Interviewer: A tyrosine stands out from a helix of the target, a bacteriocin-protection protein, beside a run of strands flanked by lysines and arginines. We have a minibinder of 81 residues for that site.

The target is: MEIGKTIWFKSRKDFRKWLQKNNNRKEYLWLGFYKRHIKKTGILYPEAVEEALCFGWIDGILKRIDDQKHVIRFSPRRPKSVWSPHNINRVKKLIKQKKMRKASRQIIPQPILKKLEK

The starting binder is: DEEEELEKVKRRVLKFLKRKGESLETLIDLFEEASEENVENSAEAFVKKLEKKFGGNELISRLEKKALEYDPISFFYILQQ

Co-folded model of the target and the binder:
């Protein structure tokens, strides 16, 4: 898969604003990240995943750009996608923090909802 | 202790890859292929490709378990730290 439209967000707030406008209009977005040993500011991968989950989006493909940078493709979660235990735990935290959108919570499959209540 | 176990797996995986002349880029390439083949369960497809490339050994089994638990991208992020 070739890299498409790419944005290097300065903060998770900027990515959240993009998602607020675009989560139902766009099919994907590649996010740019610097590797952790590179001392540059910008959105961090854990932050991006949390914002994406709040809007029913998920990361799917990571591609290396060079020794300092990589990009990760984010897109709407497919109905049959597999939920990792780690992402279930992320969503538990986000619900407790009241950051999950109501619409995104409503599309969570019943088996996963039961795991969230544990 | 789970964090300590994760660090041990991380160190051993990175050392193993270097001995084979490979890198994290190899794992990324396998995951990209897996995601194109089985977008709904790309982690399972990834672990099958990983086993095919490196064979079934204890270290590869541990990598597979972590990739399924954390999903492959989250685990790659952890490995880069």
């Amino acid at each position: 898969m070739e890299i498409g439209k790419t944005i290097w967000f300065k903060s998770r707030k900027d990515f959240r604003k993009w998602l607020q406008k675009n989560n139902n209009r766009k099919e994907y977005l590649w996010l740019g990240f610097y590797k952790r040993h590179i001392k540059k500011t910008g959105i961090l991968y854990p932050e991006a995943v949390e914002e994406a989950l709040c809007f029913g989006w998920i990361d799917g493909i990571l591609k290396r750009i060079d020794d300092q940078k990589h990009v990760i493709r984010f897109s709407p979660r497919r109905p049959k996608s597999v939920w990792s235990p780690h992402n279930i735990n992320r969503v538990k935290k986000l619900i407790k923090q009241k950051k999950m959108r109501k619409a995104s919570r409503q599309i969570i499959p019943q088996p996963i909802l039961k795991k969230l209540e544990k | 202790d789970e964090e300590e176990e994760l660090e041990k797996v991380k160190r051993r995986v990175l050392k193993f890859l270097k001995r084979k002349g490979e890198s994290l880029e190899t794992l990324i390439d396998l995951f990209e292929e897996a995601s194109e083949e089985n977008v709904e369960n790309s982690a399972e497809a990834f672990v099958k490709k990983l086993e095919k490339k490196f064979g079934g050994n204890e270290l590869i089994s541990r990598l597979e378990k972590k990739a399924l638990e954390y999903d492959p991208i989250s685990f790659f992020y952890i490995l880069q730290q």

How does it sit?

Designer: Its second helix lies along the target's strand from I61 to R64, and its last helix meets that tyrosine, Y45. Every structure and outcome here is a computed prediction, with nothing measured. Each step is compared with the reference, the best design so far.

Interviewer: Does E25Q make the binder weaker?

Designer: Yes, it is predicted to be weaker. E25, in the second helix, forms a salt bridge with the target's R64. Glutamine still touches and hydrogen-bonds to R64, but is neutral, so the charge probably matters. We keep E25.

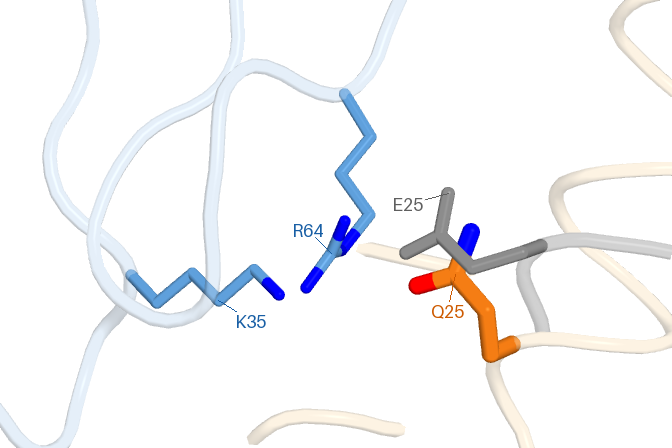
E25Q near the target's K35 and R64, with the old side chain gray, the new one orange and target residues blue. Throughout, dashed lines are the polar contacts of just the one model drawn; the text goes by what most predictions agree on, which may be fewer bonds.

Interviewer: With Y77F, is binding increased, decreased or unchanged?

Designer: Decreased, in the prediction. Y77, in the last helix, rests against the target's R36, Y45 and P46 and hydrogen-bonds to R36. Phenylalanine lacks the hydroxyl and retains only Y45. The hydroxyl may help position the ring, and tyrosine stays.

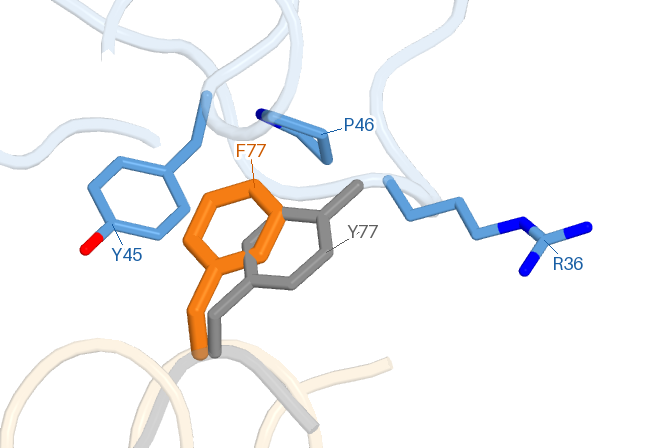
Y77F with the target's R36, Y45 and P46.

Interviewer: Does E69Y gain or lose affinity?

Designer: It gains predicted affinity. Position 69, in the fourth helix, makes a backbone-to-backbone hydrogen bond with the target's H86. Tyrosine preserves that, lays its ring against P85 and hydrogen-bonds to N89. A flat ring with a polar tip seems to suit those neighbours. This becomes the reference.

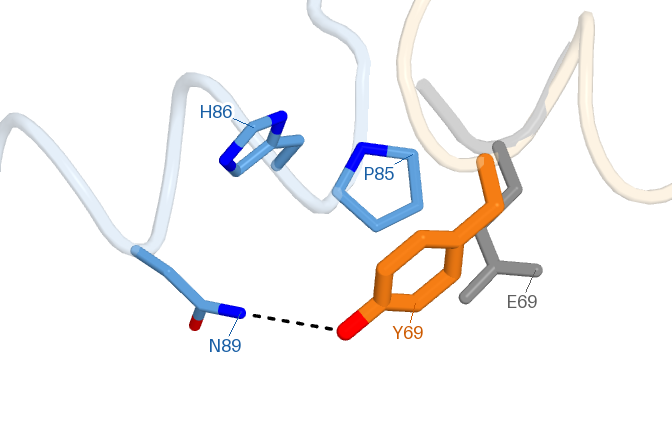
E69Y with the target's P85, H86 and N89.

Interviewer: On this reference, does Y77F weaken binding?

Designer: Yes, the modelled binding is far weaker. Y77 here touches the target's Y45 and P46, while phenylalanine trades P46 for F33 and I72. The binder's I28 and E36 also lose their contacts. This reference has no hydrogen bond from Y77 to R36, so that bond cannot be the whole explanation. Perhaps the purely hydrophobic ring settles differently and shifts the binder. Y77 remains.

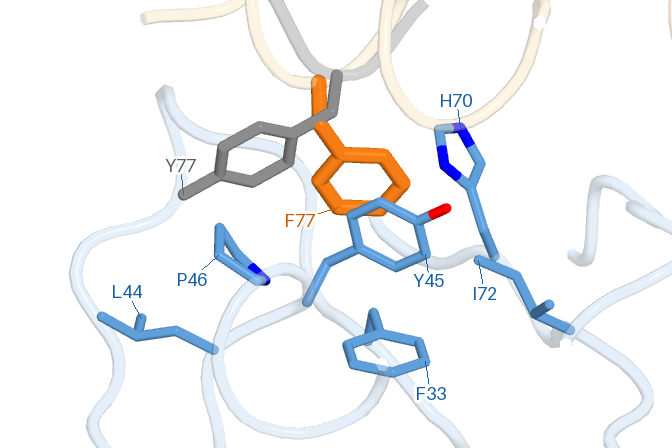
Y77F among the target's F33, Y45, P46 and I72.

Interviewer: How would you classify E25K?

Designer: As a large predicted decrease. In the reference, E25 forms salt bridges with the target's K35 and R64. Lysine finds no lasting partner, and the binder's E32 loses its bridge to the target's K63. Repulsion is the likely cause, which fits a reversed charge costing more than a neutral one. We leave E25 in place.

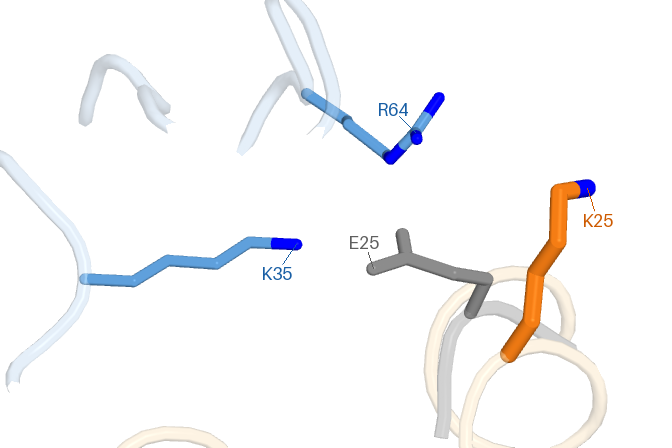
E25K with the target's K35 and R64.

Interviewer: Do F31Y, E40I and Y77R together gain or lose affinity?

Designer: They lose a great deal of predicted affinity, and the binder can no longer be placed reliably. Beforehand, F31 in the second helix grazes the target's G60 and L62, E40 in a loop meets K80 and the V82 backbone, and Y77 rests on Y45 and P46. Removing an acid and adding an arginine may be unwelcome on so basic a surface, but no edit can be singled out. None is kept.

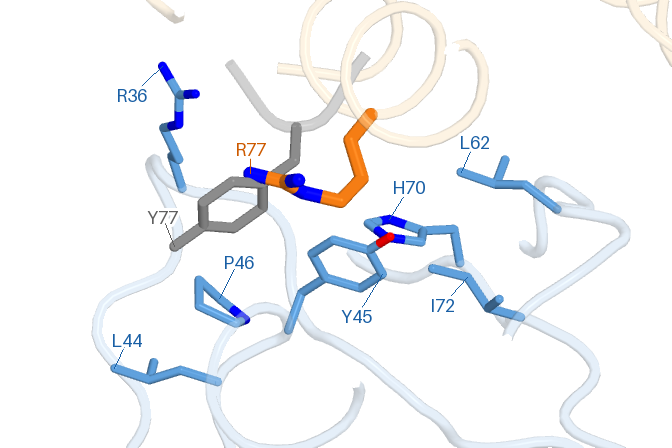
Y77R, one of the combined edits, near the target's R36, Y45 and P46.

Interviewer: Is the binder weaker with Y69R?

Designer: Yes, much weaker by prediction. Arginine only brushes the target's P85, and the hydrogen bonds to H86 and N89 disappear. Even the original glutamate held the backbone bond to H86, so a long, positive side chain seems to unsettle this corner. Y69 stays.

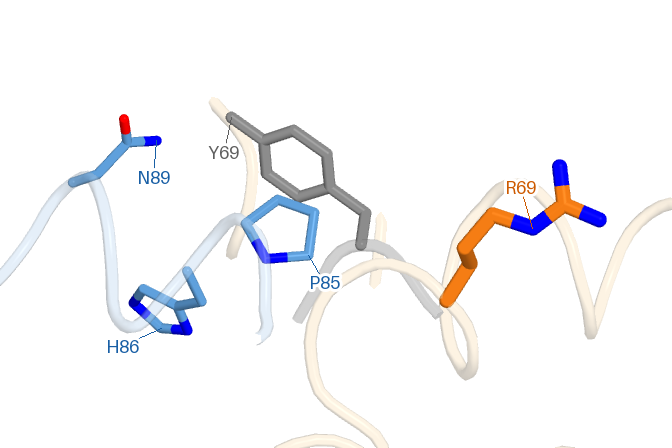
Y69R with the target's P85, H86 and N89.

Interviewer: Which way does binding go with I28K?

Designer: Sharply down, as computed. I28, in the second helix, leans on the target's L62. Lysine makes no stable contact, and the binder's E25 stops nestling against the target's R64. The edit probably both removes hydrophobic cover from L62 and brings a positive charge near R64. It is dropped.

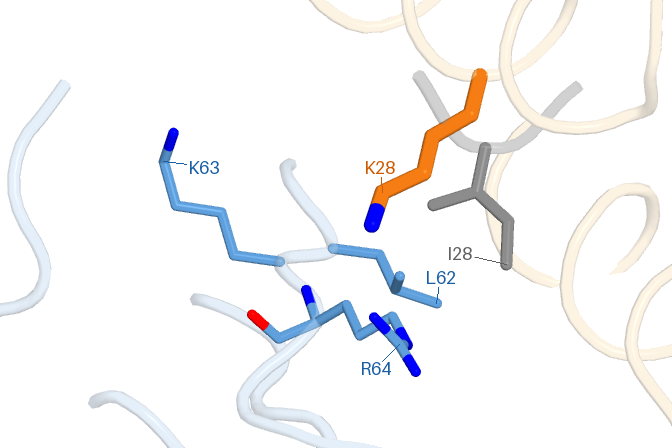
I28K with the target's L62, K63 and R64.

Interviewer: Is affinity gained or lost with F31V?

Designer: Gained, the prediction says. F31 only skims the target's G60 and L62, and valine has no consistent contact at all. The gains appear nearby: the binder's E32 meets L62 and hydrogen-bonds to the R64 backbone, and its S35 bonds to the L62 backbone. Some contacts go, including the bridge from E32 to K63. I infer that a smaller side chain lets the helix settle better against the strand. This is now the reference.

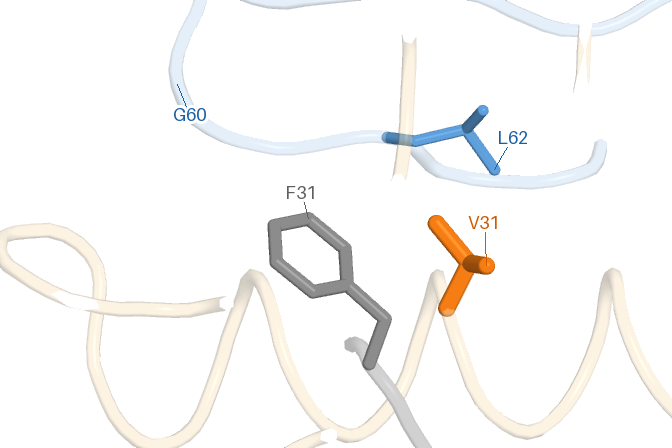
F31V with the target's G60 and L62.

Interviewer: Does E40D make it weaker?

Designer: Not weaker, just about equivalent in the model. E40 lies against the target's R78, K80 and S81, with a backbone hydrogen bond to V82. Aspartate keeps the last three and forms a salt bridge with R78, without clear benefit. Either acid appears to suit this basic loop, and the reference is unchanged.

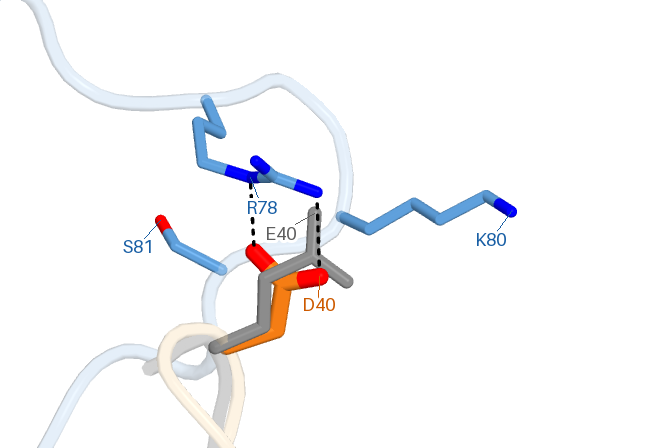
E40D with the target's R78, K80 and S81.

Interviewer: Is binding increased, decreased or unchanged by E32N?

Designer: The predicted binding is decreased. E32 stretches from the second helix across the target's L62 and K63 to the R64 backbone. The shorter, neutral asparagine bonds to the L62 backbone instead, and the binder's S35 loses its own bond there. Reach, charge or both may matter. We keep E32.

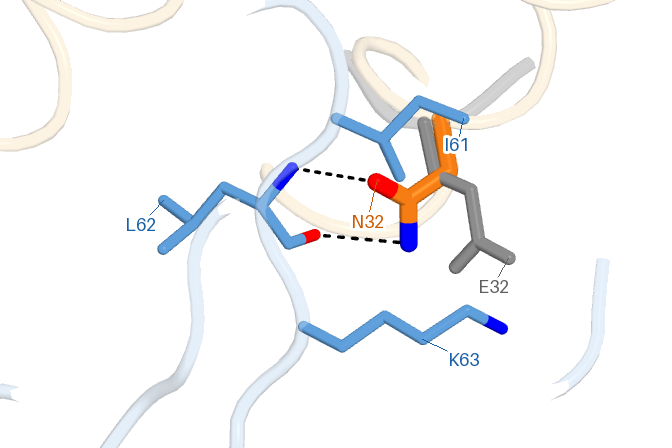
E32N with the target's I61, L62 and K63, the old binder superimposed on the new pose.

Interviewer: Does R11K gain or lose affinity?

Designer: Neither; the computed affinity is about the same. Position 11 is in the first helix, where neither side chain keeps contact with the target, and the charge is preserved. The edit is not carried forward.

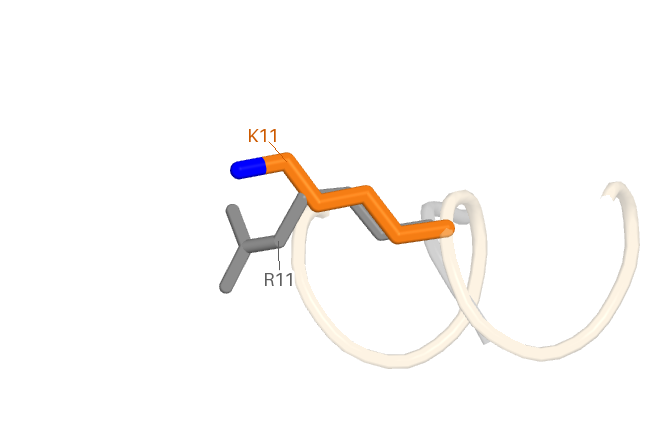
R11K, with no target residue near enough to show.

Interviewer: Do I28Y, E40D and Q80S together weaken the binder?

Designer: No, they are predicted to strengthen it. Where I28 touches only the target's L62, tyrosine also reaches K35, R64 and H70, and hydrogen-bonds to H70. D40 again pairs with R78. In the last helix, S80 largely gives up the contact Q80 has with the target's R36, while the binder's Q81 gains a hydrogen bond to it.

Since E40D alone makes little difference, Y28 is a plausible contributor, but its effect cannot be separated from that of the others. All three enter the reference.

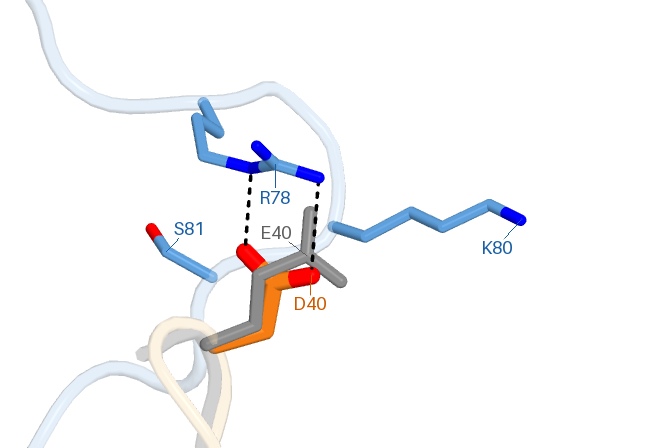
E40D, one of the combined edits, with the target's R78, K80 and S81.

Interviewer: How do you classify Y69L?

Designer: As a decrease in modelled binding. Leucine holds on to the target's P85 and the backbone bond with H86, but loses the ring's contact with H86 and the hydrogen bond to N89. Taken with glutamate and arginine, this suggests the spot rewards both a ring and a polar tip. Y69 is retained.

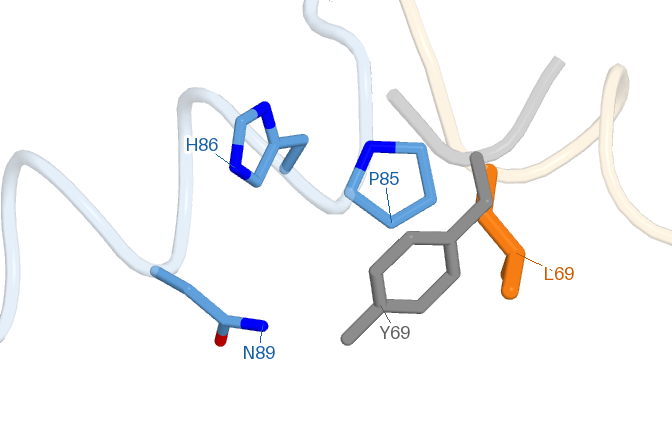
Y69L with the target's P85, H86 and N89.

Interviewer: Does S74D gain or lose affinity?

Designer: Neither; predicted affinity is roughly conserved. S74, in the last helix, hydrogen-bonds to the target's Y45 and R90. Aspartate touches Y45, hydrogen-bonds to H86 and forms a salt bridge with R90, while the binder's Q81 loses its bond to R36. The gains and losses may cancel. The reference keeps serine.

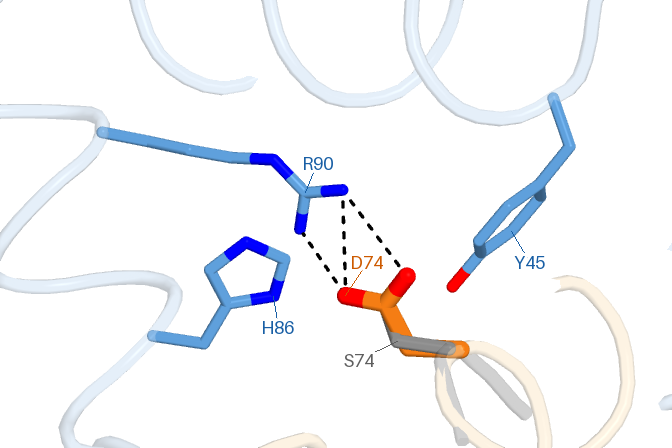
S74D with the target's Y45, H86 and R90.

Interviewer: Is the binder weaker with I60V?

Designer: No, it is predicted to be about equivalent. This position in the fourth helix has no regular contact with the target before or after, and losing a methyl group seems to be tolerated. The reference stays as it is.

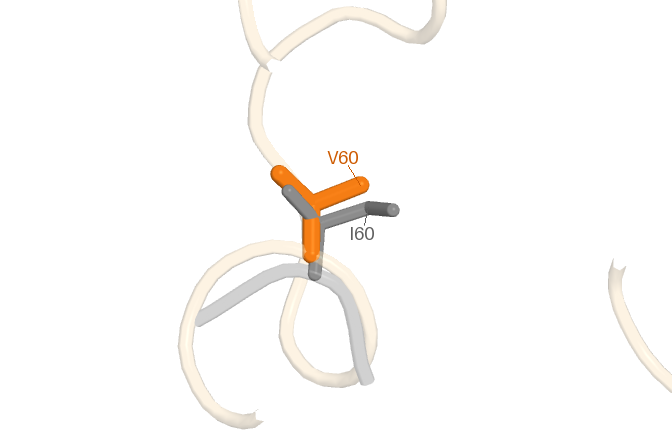
I60V, with no target residue near enough to show.

Interviewer: With S35T, I73G and Y77W together, is binding increased, decreased or unchanged?

Designer: Greatly decreased, in the prediction. Threonine at 35 preserves the contacts with the target's I61 and the L62 backbone. I73, in the last helix, fits among the target's Y45, L62 and I72, whereas glycine offers only a backbone hydrogen bond to Y45. Tryptophan at 77 keeps Y45 but leaves P46 for F33, H70 and I72, and the binder's Y28 loses L62 and its bond to H70.

Glycine may leave a hollow and loosen the helix, and tryptophan may crowd its neighbours, but their effects cannot be separated. None is carried forward.

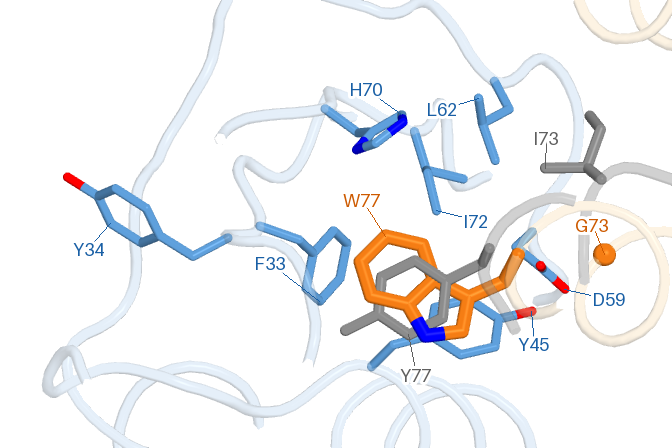
Y77W and I73G among the target's F33, Y45, L62, H70 and I72, the old binder superimposed on the new pose.

Interviewer: Which design is best overall?

Designer: The one carrying I28Y, F31V, E40D, E69Y and Q80S. It is predicted to bind far better than the start, with a confidently modelled interface.

Its sequence is: DEEEELEKVKRRVLKFLKRKGESLETLYDLVEEASEENVDNSAEAFVKKLEKKFGGNELISRLEKKALYYDPISFFYILSQ

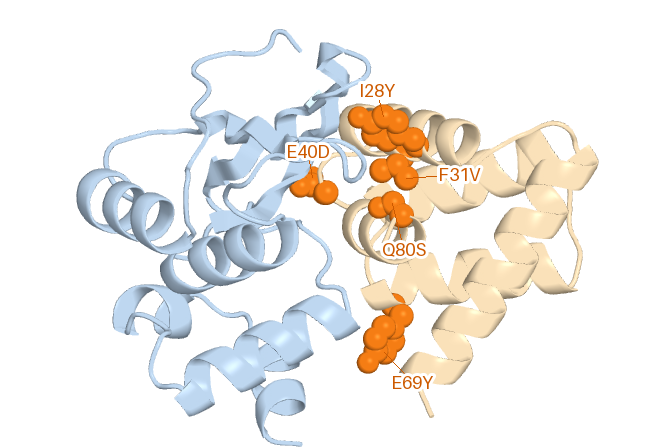
The final complex, with the target pale blue, the binder pale orange and side chains that differ from the start as orange spheres.

Interviewer: So what does this target want from a binder?

Designer: The predictions favor an acidic face along the strand, with glutamates at binder positions 25 and 32 toward the target's K63 and R64. At 28 they favor a residue that covers L62, with tyrosine in the best design, and at 31 valine over the bulkier phenylalanine. S35 bonds to the strand's backbone, and either acid serves at 40 beside the target's R78 and K80.

They favor tyrosine at binder position 69, against the target's P85, H86 and N89, and at 77, against Y45 and P46. The binder's I73 supplies hydrophobic contact around Y45, though it is never varied alone, and 74 accepts serine or aspartate facing the target's R90.

They disfavor positive charge at binder positions 25, 28 and 69, neutral amides at 25 and 32, and removing the hydroxyl from Y77.